# Nanobody mutations against a glutaredoxin domain

The target was a glutaredoxin domain-containing protein from Verrucomicrobiota, possibly one domain of it: MNKPILYIKQGCPWCVEALAYFEQKQLQLNVVDVRTDPSKMNDLLEVSGQSKTPTLKNGDFVVADFDLEEFEEALSQNPIEAKKLGF

The starting binder was a nanobody (VHH): QVQLQESGGGLVQPGGSLRLSCAASGGTFGLSPMSWVRQAPGEGREWVSSIFRLSGETFYADSVKGRFTIARDNVKNTLYLLMDSLKSDDTAVYYCAKGKKYYGGVDYRHWGQGTQVTVSS

Predicted starting complex, target first:
């Protein structure tokens, strides 16, 4: 089963916050920096329809342009996806 | 809903210091960044400083860098702004704000009532 993908932009404070959160949750991620690899920006646009970070993808489940309270709300509304992520 | 209450404002001479506090009630700061925003008479709101919950990163407007220090106590749900080397231009109502906004960003979800800081000789 593939790891979730976290799309980030290097130096973005919201991305630093998200990485700290997922580290505390011990979630193994594929971290993709769209600022240092422009081809990955195209991937982000395709999976989420927008270019803002942080954005998490796990299979068909996408949480775009989130802060941590928005992320936890998204999980509360999607309990099966939360369980897949280990939450 | 969380409610935010600022305190610690007052009248101070140029070069003086103040410590502002913001206490949360009816909730917590949670995982949100916390910010100070100020509004001088007749002017728009000006972002002053922000602090993030997990990383602890701090950010400051250029106008206050080196003079102001933001801190948060997540156990007490209290936000602080330590203001040193105060200038007359720092005169404003200072607001505590919670949510997704810093310099030039999205509006904050929750605001306090503000505390007046007046710097005059």
């Amino acid at each position: 089963m593939n790891k979730p993908i976290l799309y980030i932009k290097q130096g973005c404070p919201w991305c630093v916050e998200a990485l700290a959160y997922f580290e505390q949750k011990q979630l193994q991620l594929n971290v993709v920096d769209v600022r240092t690899d422009p081809s990955k920006m195209n991937d982000l646009l395709e999976v989420s329809g927008q270019s803002k970070t942080p954005t998490l993808k796990n299979g068909d489940f996408v949480v775009a342009d989130f802060d941590l309270e928005e992320f936890e709300e998204a999980l509360s509304q999607n309990p099966i996806e939360a369980k897949k992520l280990g939450f | 809903q969380v409610q935010l209450q600022e305190s610690g404002g007052g009248l101070v001479q140029p070069g003086g210091s103040l410590r502002l506090s913001c206490a949360a009630s009816g909730g917590t700061f949670g995982l949100s960044p916390m910010s100070w925003v100020r509004q001088a008479p007749g002017e728009g709101r000006e972002w002053v400083s922000s602090i993030f919950r997990l990383s602890g990163e701090t950010f400051y407007a250029d106008s206050v860098k080196g003079r102001f220090t933001i801190a948060r106590d997540n156990v007490k749900n209290t936000l602080y702004l330590l203001m040193d080397s105060l200038k007359s231009d720092d005169t404003a109502v200072y607001y505590c704000a919670k949510g997704k906004k810093y310099y030039g960003g999205v509006d904050y979800r929750h605001w306090g009532q503000g505390t007046q800081v007046t710097v005059s000789s």

The target site included helical residues Pro13, Trp14, Val16, Glu17, Ala20 and Tyr21, along with Leu68 and the acidic Asp65, Asp67, Glu69, Glu70 and Glu72. Of the nanobody's binding loops, CDR2 gathered around target Glu17, CDR1 reached from Trp14 to Leu68 and Glu69, and CDR3 brought positive charges to the acidic patch.

Numbering is sequential along each chain, without an antibody scheme. All mutations were in the binder, and each candidate was compared with the reference, the best design up to that point. The structures and outcomes were computed, and only experiments could confirm them.

## 1. Leu54→Val + Tyr103→Asp

In CDR2, Leu54 lay against target Glu17, Ala20, Tyr21 and Leu68, with a backbone hydrogen bond to Glu17. Tyr103 in CDR3 had no stable target contact. The candidate ranked better and became the reference.

Val54 kept the same partners with less bulk, and Asp103 found no lasting partner. Binder Glu57 reached target Val16, while binder Leu31 lost target Tyr21 and Arg109 lost its salt bridge to target Glu70. This pairing could not show which mutation helped.

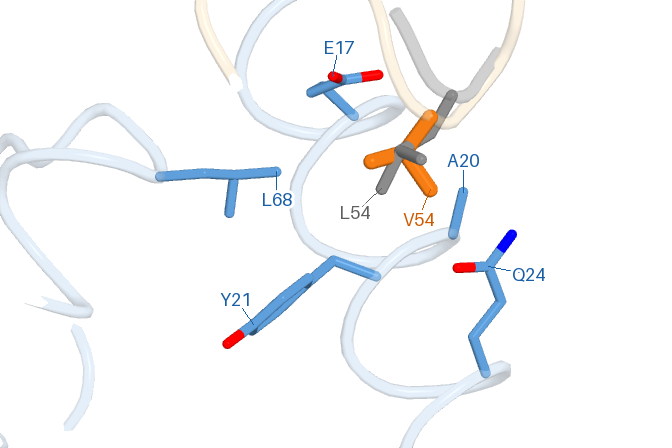
Leu54→Val, with the old side chain gray, the new one orange, and target Glu17, Ala20, Tyr21, Gln24 and Leu68 blue. The close-ups each come from a single predicted structure, whose polar contacts are dashed; only those that persist from model to model count as bonds in the text.

## 2. Leu31→Val

Leu31 in CDR1 touched target Leu68 and Glu72, and its backbone hydrogen-bonded to Glu69. Valine ranked worse.

Val31 touched all three residues but lost the hydrogen bond. CDR3 also rearranged, with Lys101 replacing Lys100 against target Trp14. The shorter side chain, branched close to the backbone, may have seated CDR1 less well.

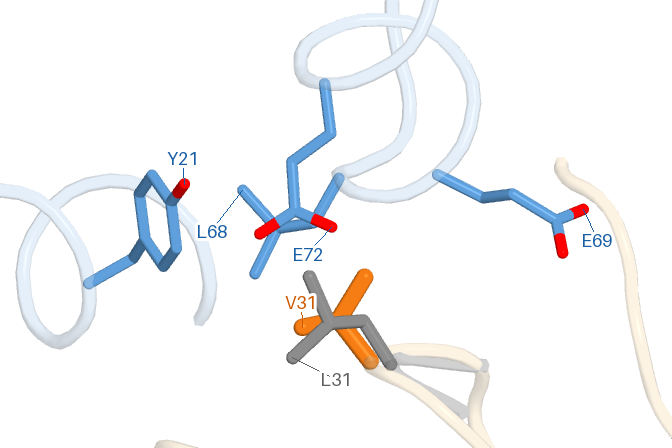
Leu31→Val beside target Tyr21, Leu68, Glu69 and Glu72.

## 3. Pro33→Val

Pro33 in CDR1 rested against target Trp14. This candidate ranked better, and the mutation was carried forward.

Val33 retained that contact. Binder Lys101 gained packing with target Trp14, a hydrogen bond to the backbone of target Thr53 and a salt bridge to Asp65, while Lys100 left target Trp14 and Asp67. The same switch had occurred in candidate 2, so it could not alone explain the gain. Valine may have fitted the indole ring better or relaxed the loop.

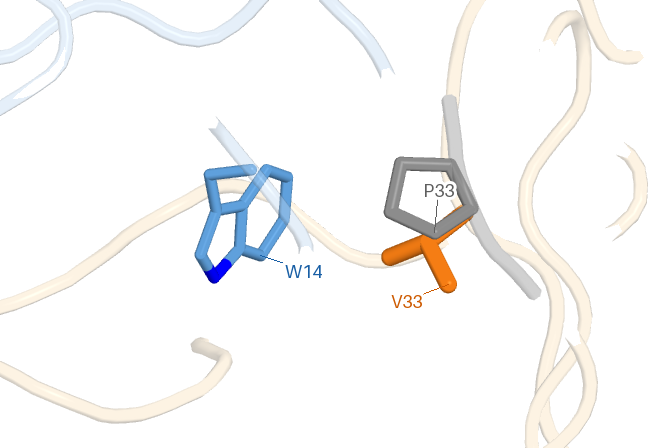
Pro33→Val beside target Trp14.

## 4. Ser32→Asn + Val54→Leu

Ser32 in CDR1 hydrogen-bonded to target Glu69, and Val54 contacted target Glu17, Ala20, Tyr21, Gln24 and Leu68. Together the mutations ranked far worse.

Asn32 only grazed Glu69, which also lost its hydrogen bond from binder Leu31 and its salt bridge with binder Lys98. Leu54 did not retain Gln24 or Leu68. Either larger side chain could have disturbed the fit.

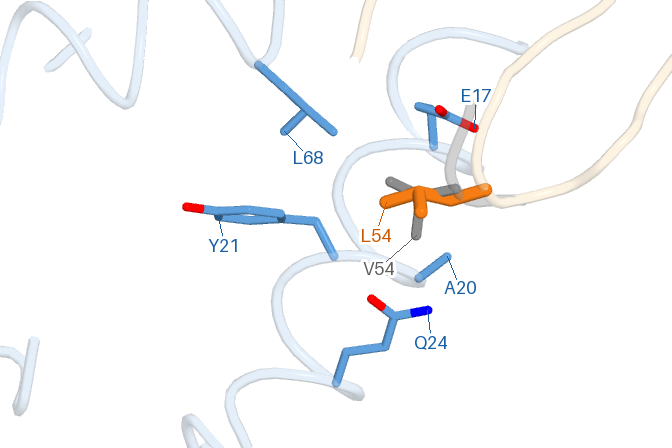
Val54→Leu among target Glu17, Ala20, Tyr21, Gln24 and Leu68.

## 5. Leu31→Lys + Phe52→Tyr

Leu31 met target Leu68, Glu69 and Glu72, while Phe52 in CDR2 covered target Pro13, Trp14 and Glu17. The pair ranked far worse.

The binder could not be placed reliably. Both mutations added polarity where a hydrophobic side chain had met the target, a plausible cost that could not be assigned to either one.

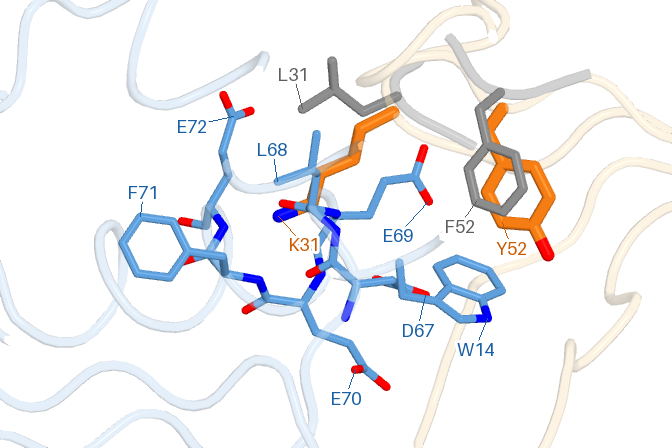
Leu31→Lys + Phe52→Tyr, laid onto the earlier design's pose, with target Trp14 and Asp67 through Glu72.

## 6. Gly30→Ser

Gly30 in CDR1 made only a glancing contact with target Glu69. With serine, the design ranked far worse.

Ser30 had no persistent partner, and neighboring Leu31 gained target Tyr21 but lost its backbone bond to Glu69. Glycine allows backbone angles that other residues disfavor, and the loop may have needed that freedom.

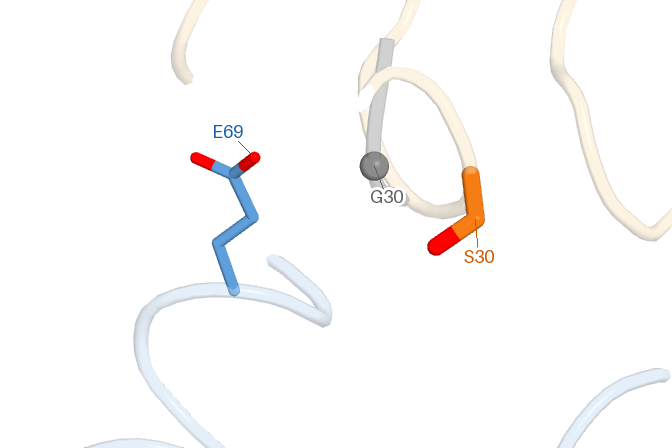
Gly30→Ser near target Glu69.

## 7. Tyr108→Asp

Tyr108 in CDR3 had no consistent contact with the target. Its replacement ranked worse.

Asp108 made none either. Binder Lys101, however, lost target Trp14, Thr53 and Asp65, while Tyr102 reached target Pro13. The effect was probably indirect, through the shape of CDR3 or added negative charge facing an acidic target.

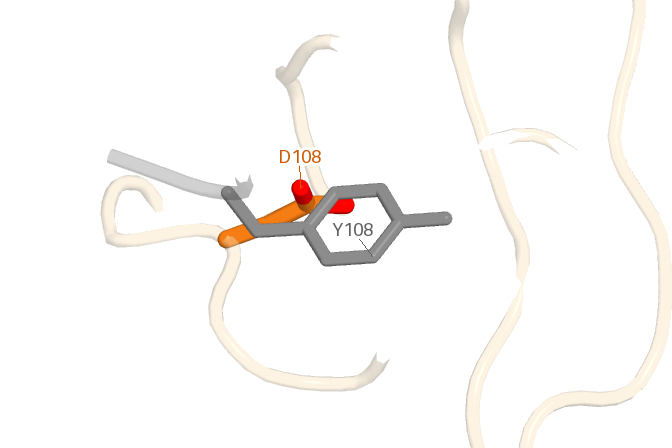
Tyr108→Asp, with no target residue near enough to be drawn.

## 8. Arg53→Gly

Arg53 in CDR2 engaged target Glu17 through a backbone hydrogen bond alone. Glycine ranked better and entered the reference.

The bond survived, and binder Leu31 regained target Tyr21 while losing its backbone bond to Glu69. That exchange had also accompanied candidate 6, so the contacts did not explain the gain. Glycine may have eased the turn around Glu17.

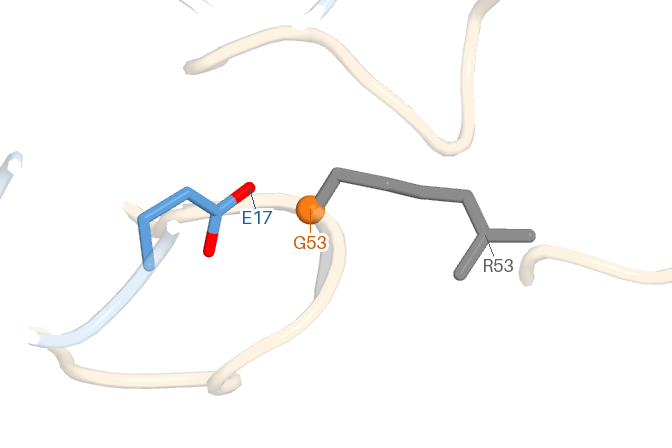
Arg53→Gly next to target Glu17.

## 9. Val54→Ala

Val54 sat against target Glu17, Ala20, Tyr21 and Leu68. Alanine ranked about the same, and valine stayed.

Ala54 gave up packing with Glu17 and Leu68, but kept the backbone bond to Glu17 and added one to target Gln24. The position appeared to tolerate a smaller side chain.

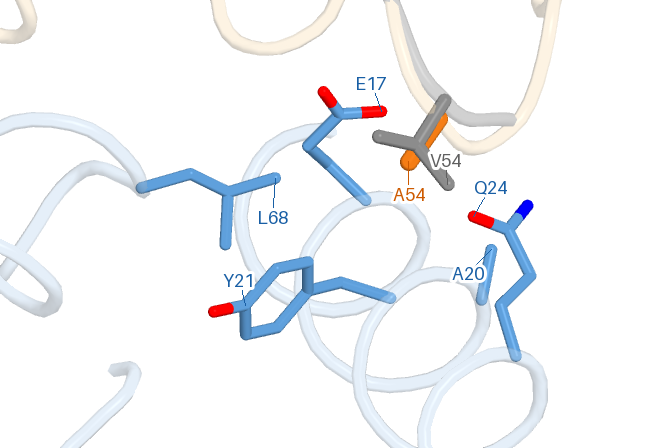
Val54→Ala with target Glu17, Ala20, Tyr21, Gln24 and Leu68.

## 10. Phe52→Asn

The Phe52 ring lay across target Pro13, Trp14 and Glu17. This mutation ranked far worse.

No dependable model of the complex emerged. A small polar amide was probably a poor substitute for a broad nonpolar face against proline and tryptophan.

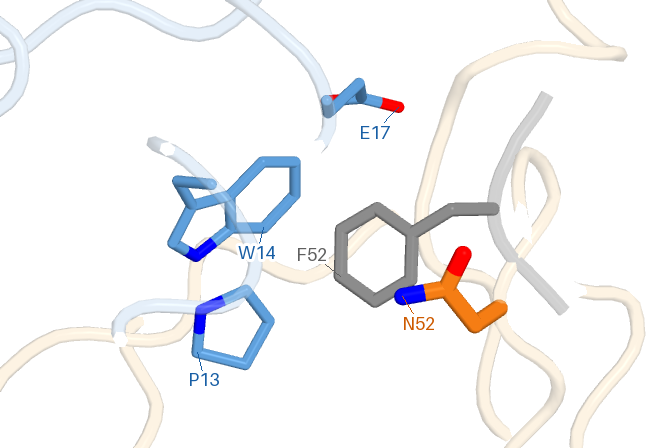
Phe52→Asn with target Pro13, Trp14 and Glu17.

## 11. Ser55→Thr

Ser55 in CDR2 touched target Val16 and hydrogen-bonded to Glu17 through both backbone and side chain. Threonine ranked worse.

Thr55 preserved those interactions, and binder Lys100 and Val106 gained packing with target Glu70 and Trp14, respectively. The contacts offered no explanation, though the extra methyl group may have strained the turn.

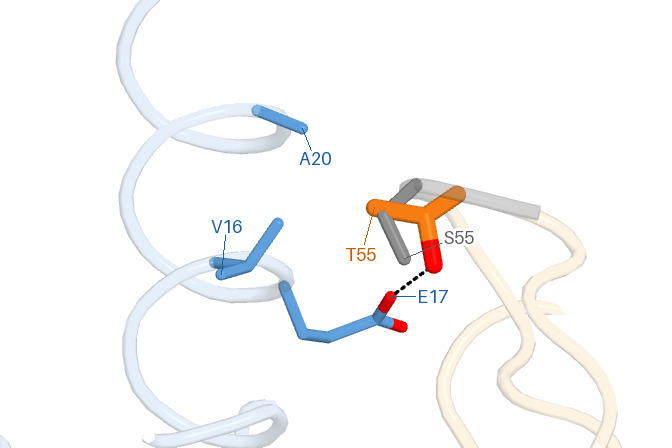
Ser55→Thr beside target Val16, Glu17 and Ala20.

## 12. Val54→Leu

Val54, which contacted target Glu17, Ala20, Tyr21 and Leu68, reverted to leucine with no accompanying mutation. The result ranked far worse.

Leu54 had the same partners and backbone bond. Since alanine had been tolerated, crowding seemed the likely cause. This also suggested that valine had contributed to the gain in candidate 1.

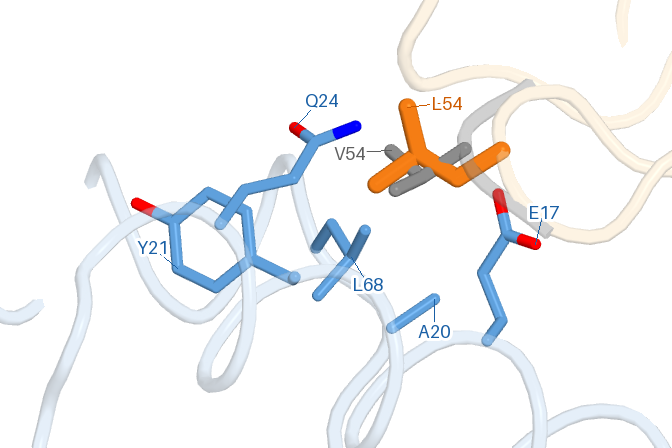
Val54→Leu with target Glu17, Ala20, Tyr21, Gln24 and Leu68.

## 13. Lys98→Leu

Lys98 in CDR3 formed a salt bridge with target Glu69. The leucine candidate ranked worse.

Leu98 had no stable contact with the target. Losing the charge pair at the acidic patch was the simplest explanation.

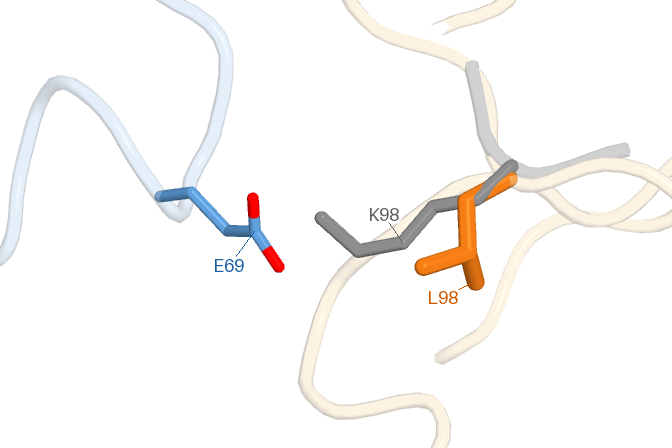
Lys98→Leu near target Glu69.

## 14. Val54→Arg

Val54 occupied the largely nonpolar surface of target Ala20, Tyr21 and Leu68, next to Glu17. Arginine ranked far worse.

The prediction gave no trustworthy placement. Despite the nearby acid, a long charged side chain probably could not fit where even leucine had seemed too large.

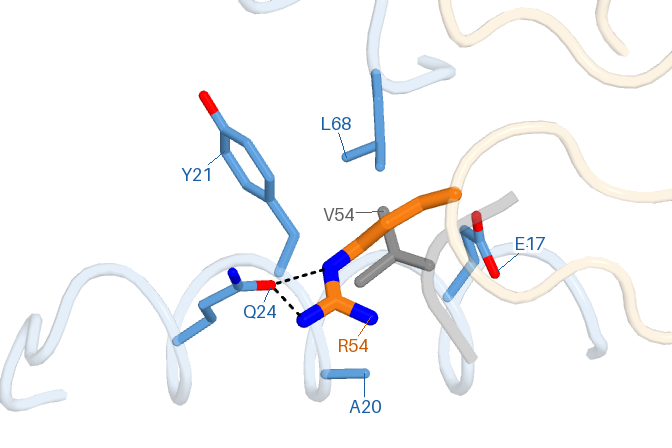
Val54→Arg among target Glu17, Ala20, Tyr21, Gln24 and Leu68.

## 15. Phe52→Val

Phe52 contacted target Pro13, Trp14 and Glu17 in the reference. With valine there, the candidate ranked far worse.

The binder's position was again uncertain. Hydrophobic character alone seemed insufficient, perhaps because valine lacked the ring's reach.

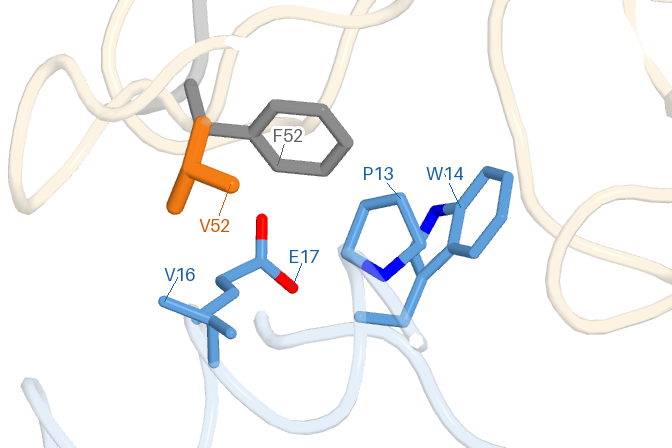
Phe52→Val with target Pro13, Trp14, Val16 and Glu17.

## 16. Phe52→Thr + Lys101→Gly

Phe52 covered target Pro13, Trp14 and Glu17. Lys101 lay against target Trp14 and Asp67, hydrogen-bonded with target Thr53 and Asp67, and formed a salt bridge with Asp65. The combination ranked worse.

The binder shifted, leaving Thr52 against target Val16 and Glu17 and Gly101 just brushing Trp14. Binder Val33 and Ser50 moved onto target Pro13, while Leu31, Val54 and Ser55 lost target Glu72, Leu68 and Val16, respectively. Removing either the ring or the lysine could have contributed.

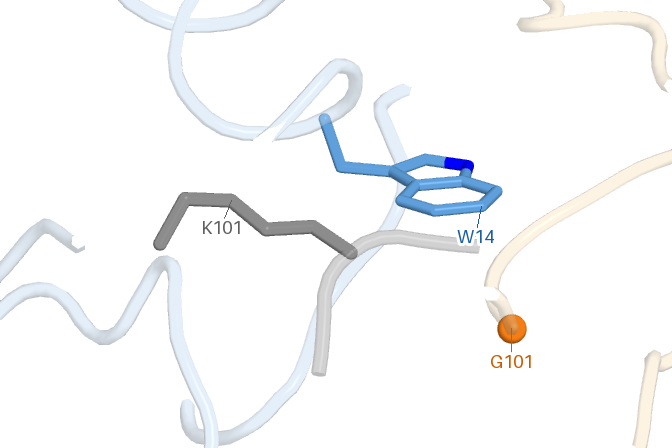
Lys101→Gly near target Trp14, with the old binder laid onto the new pose.

## 17. Phe52→Thr + Lys100→Asn

Phe52 rested on target Pro13, Trp14 and Glu17, and Lys100 in CDR3 formed a salt bridge with target Glu70. This pair ranked far worse.

Thr52 retained only Glu17, and Asn100 lost the salt bridge and merely skimmed Trp14. The surrounding contacts changed as in candidate 16, pointing to the shared threonine as the source of that rearrangement. The cost of losing Lys100 was not isolated.

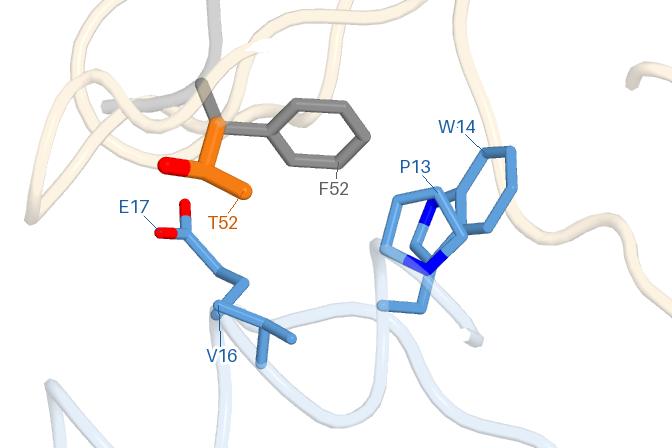
Phe52→Thr beside target Pro13, Trp14, Val16 and Glu17.

## 18. Phe52→Leu

Leucine replaced the ring that spanned target Pro13, Trp14 and Glu17. It ranked far worse.

Leu52 kept Pro13 and Glu17 but lost Trp14, while binder Lys101 gained target Phe66. Even a sizable aliphatic group apparently could not reproduce the aromatic contact with tryptophan.

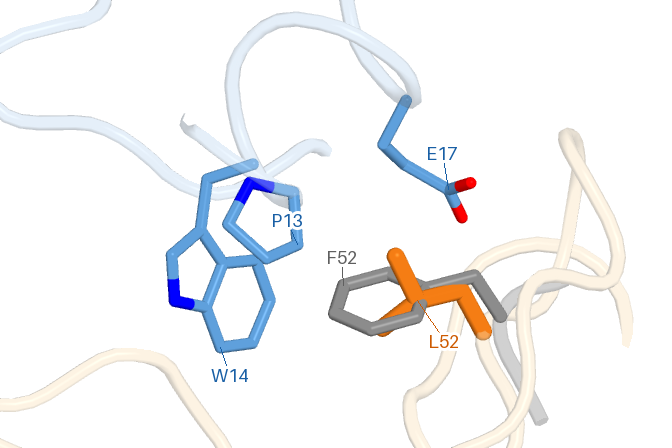
Phe52→Leu with target Pro13, Trp14 and Glu17.

## 19. Val106→Ile

Val106 in CDR3 was only marginally in contact with target Trp14. The ranking was essentially unchanged, and the reference was kept.

Ile106 remained just as peripheral, so its extra carbon probably had little to act on.

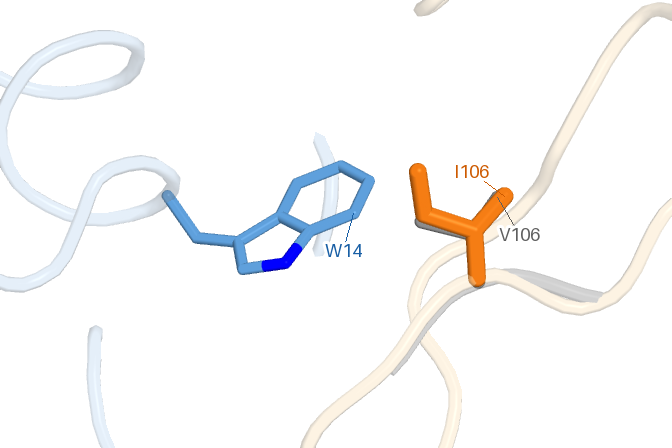
Val106→Ile near target Trp14.

## The final design and what the target favored

Candidate 8 was the best overall, carrying Pro33→Val + Arg53→Gly + Leu54→Val + Tyr103→Asp: QVQLQESGGGLVQPGGSLRLSCAASGGTFGLSVMSWVRQAPGEGREWVSSIFGVSGETFYADSVKGRFTIARDNVKNTLYLLMDSLKSDDTAVYYCAKGKKYDGGVDYRHWGQGTQVTVSS

It ranked far better than the start, and its interface was predicted with confidence. The final model also showed binder Thr28 hydrogen-bonded to target Glu69 and binder Asp103 in a salt bridge with target Lys52, although Asp103 was never tested alone.

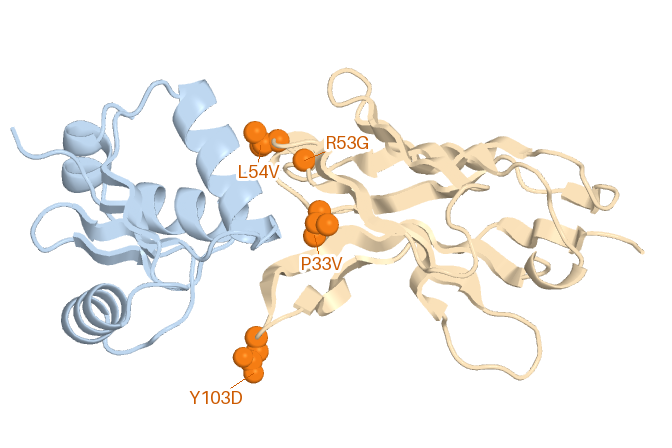
The final complex, with the target pale blue, the binder pale orange, and side chains differing from the start as orange spheres.

In CDR2, the predictions favored phenylalanine at binder position 52, against target Pro13 and Trp14. They also favored a compact turn holding target Glu17 through hydrogen bonds: glycine at 53, valine or alanine at 54, and serine at 55. In CDR1, the preferred set was Gly30, Leu31 against target Tyr21 and Leu68, and Val33 against target Trp14. Binder Ser32 bonded to target Glu69, but was changed only in a pair.

The acidic patch was best matched by positive charge from CDR3. The evidence was clearest for Lys98, while Lys100 and Lys101 made modelled salt bridges but were never mutated singly. For predicted binding, the changes to avoid were smaller or nonaromatic residues at binder position 52, long side chains at 54, serine at 30, branching next to the backbone at 31 or 55, loss of the charge at 98, and aspartate at 108.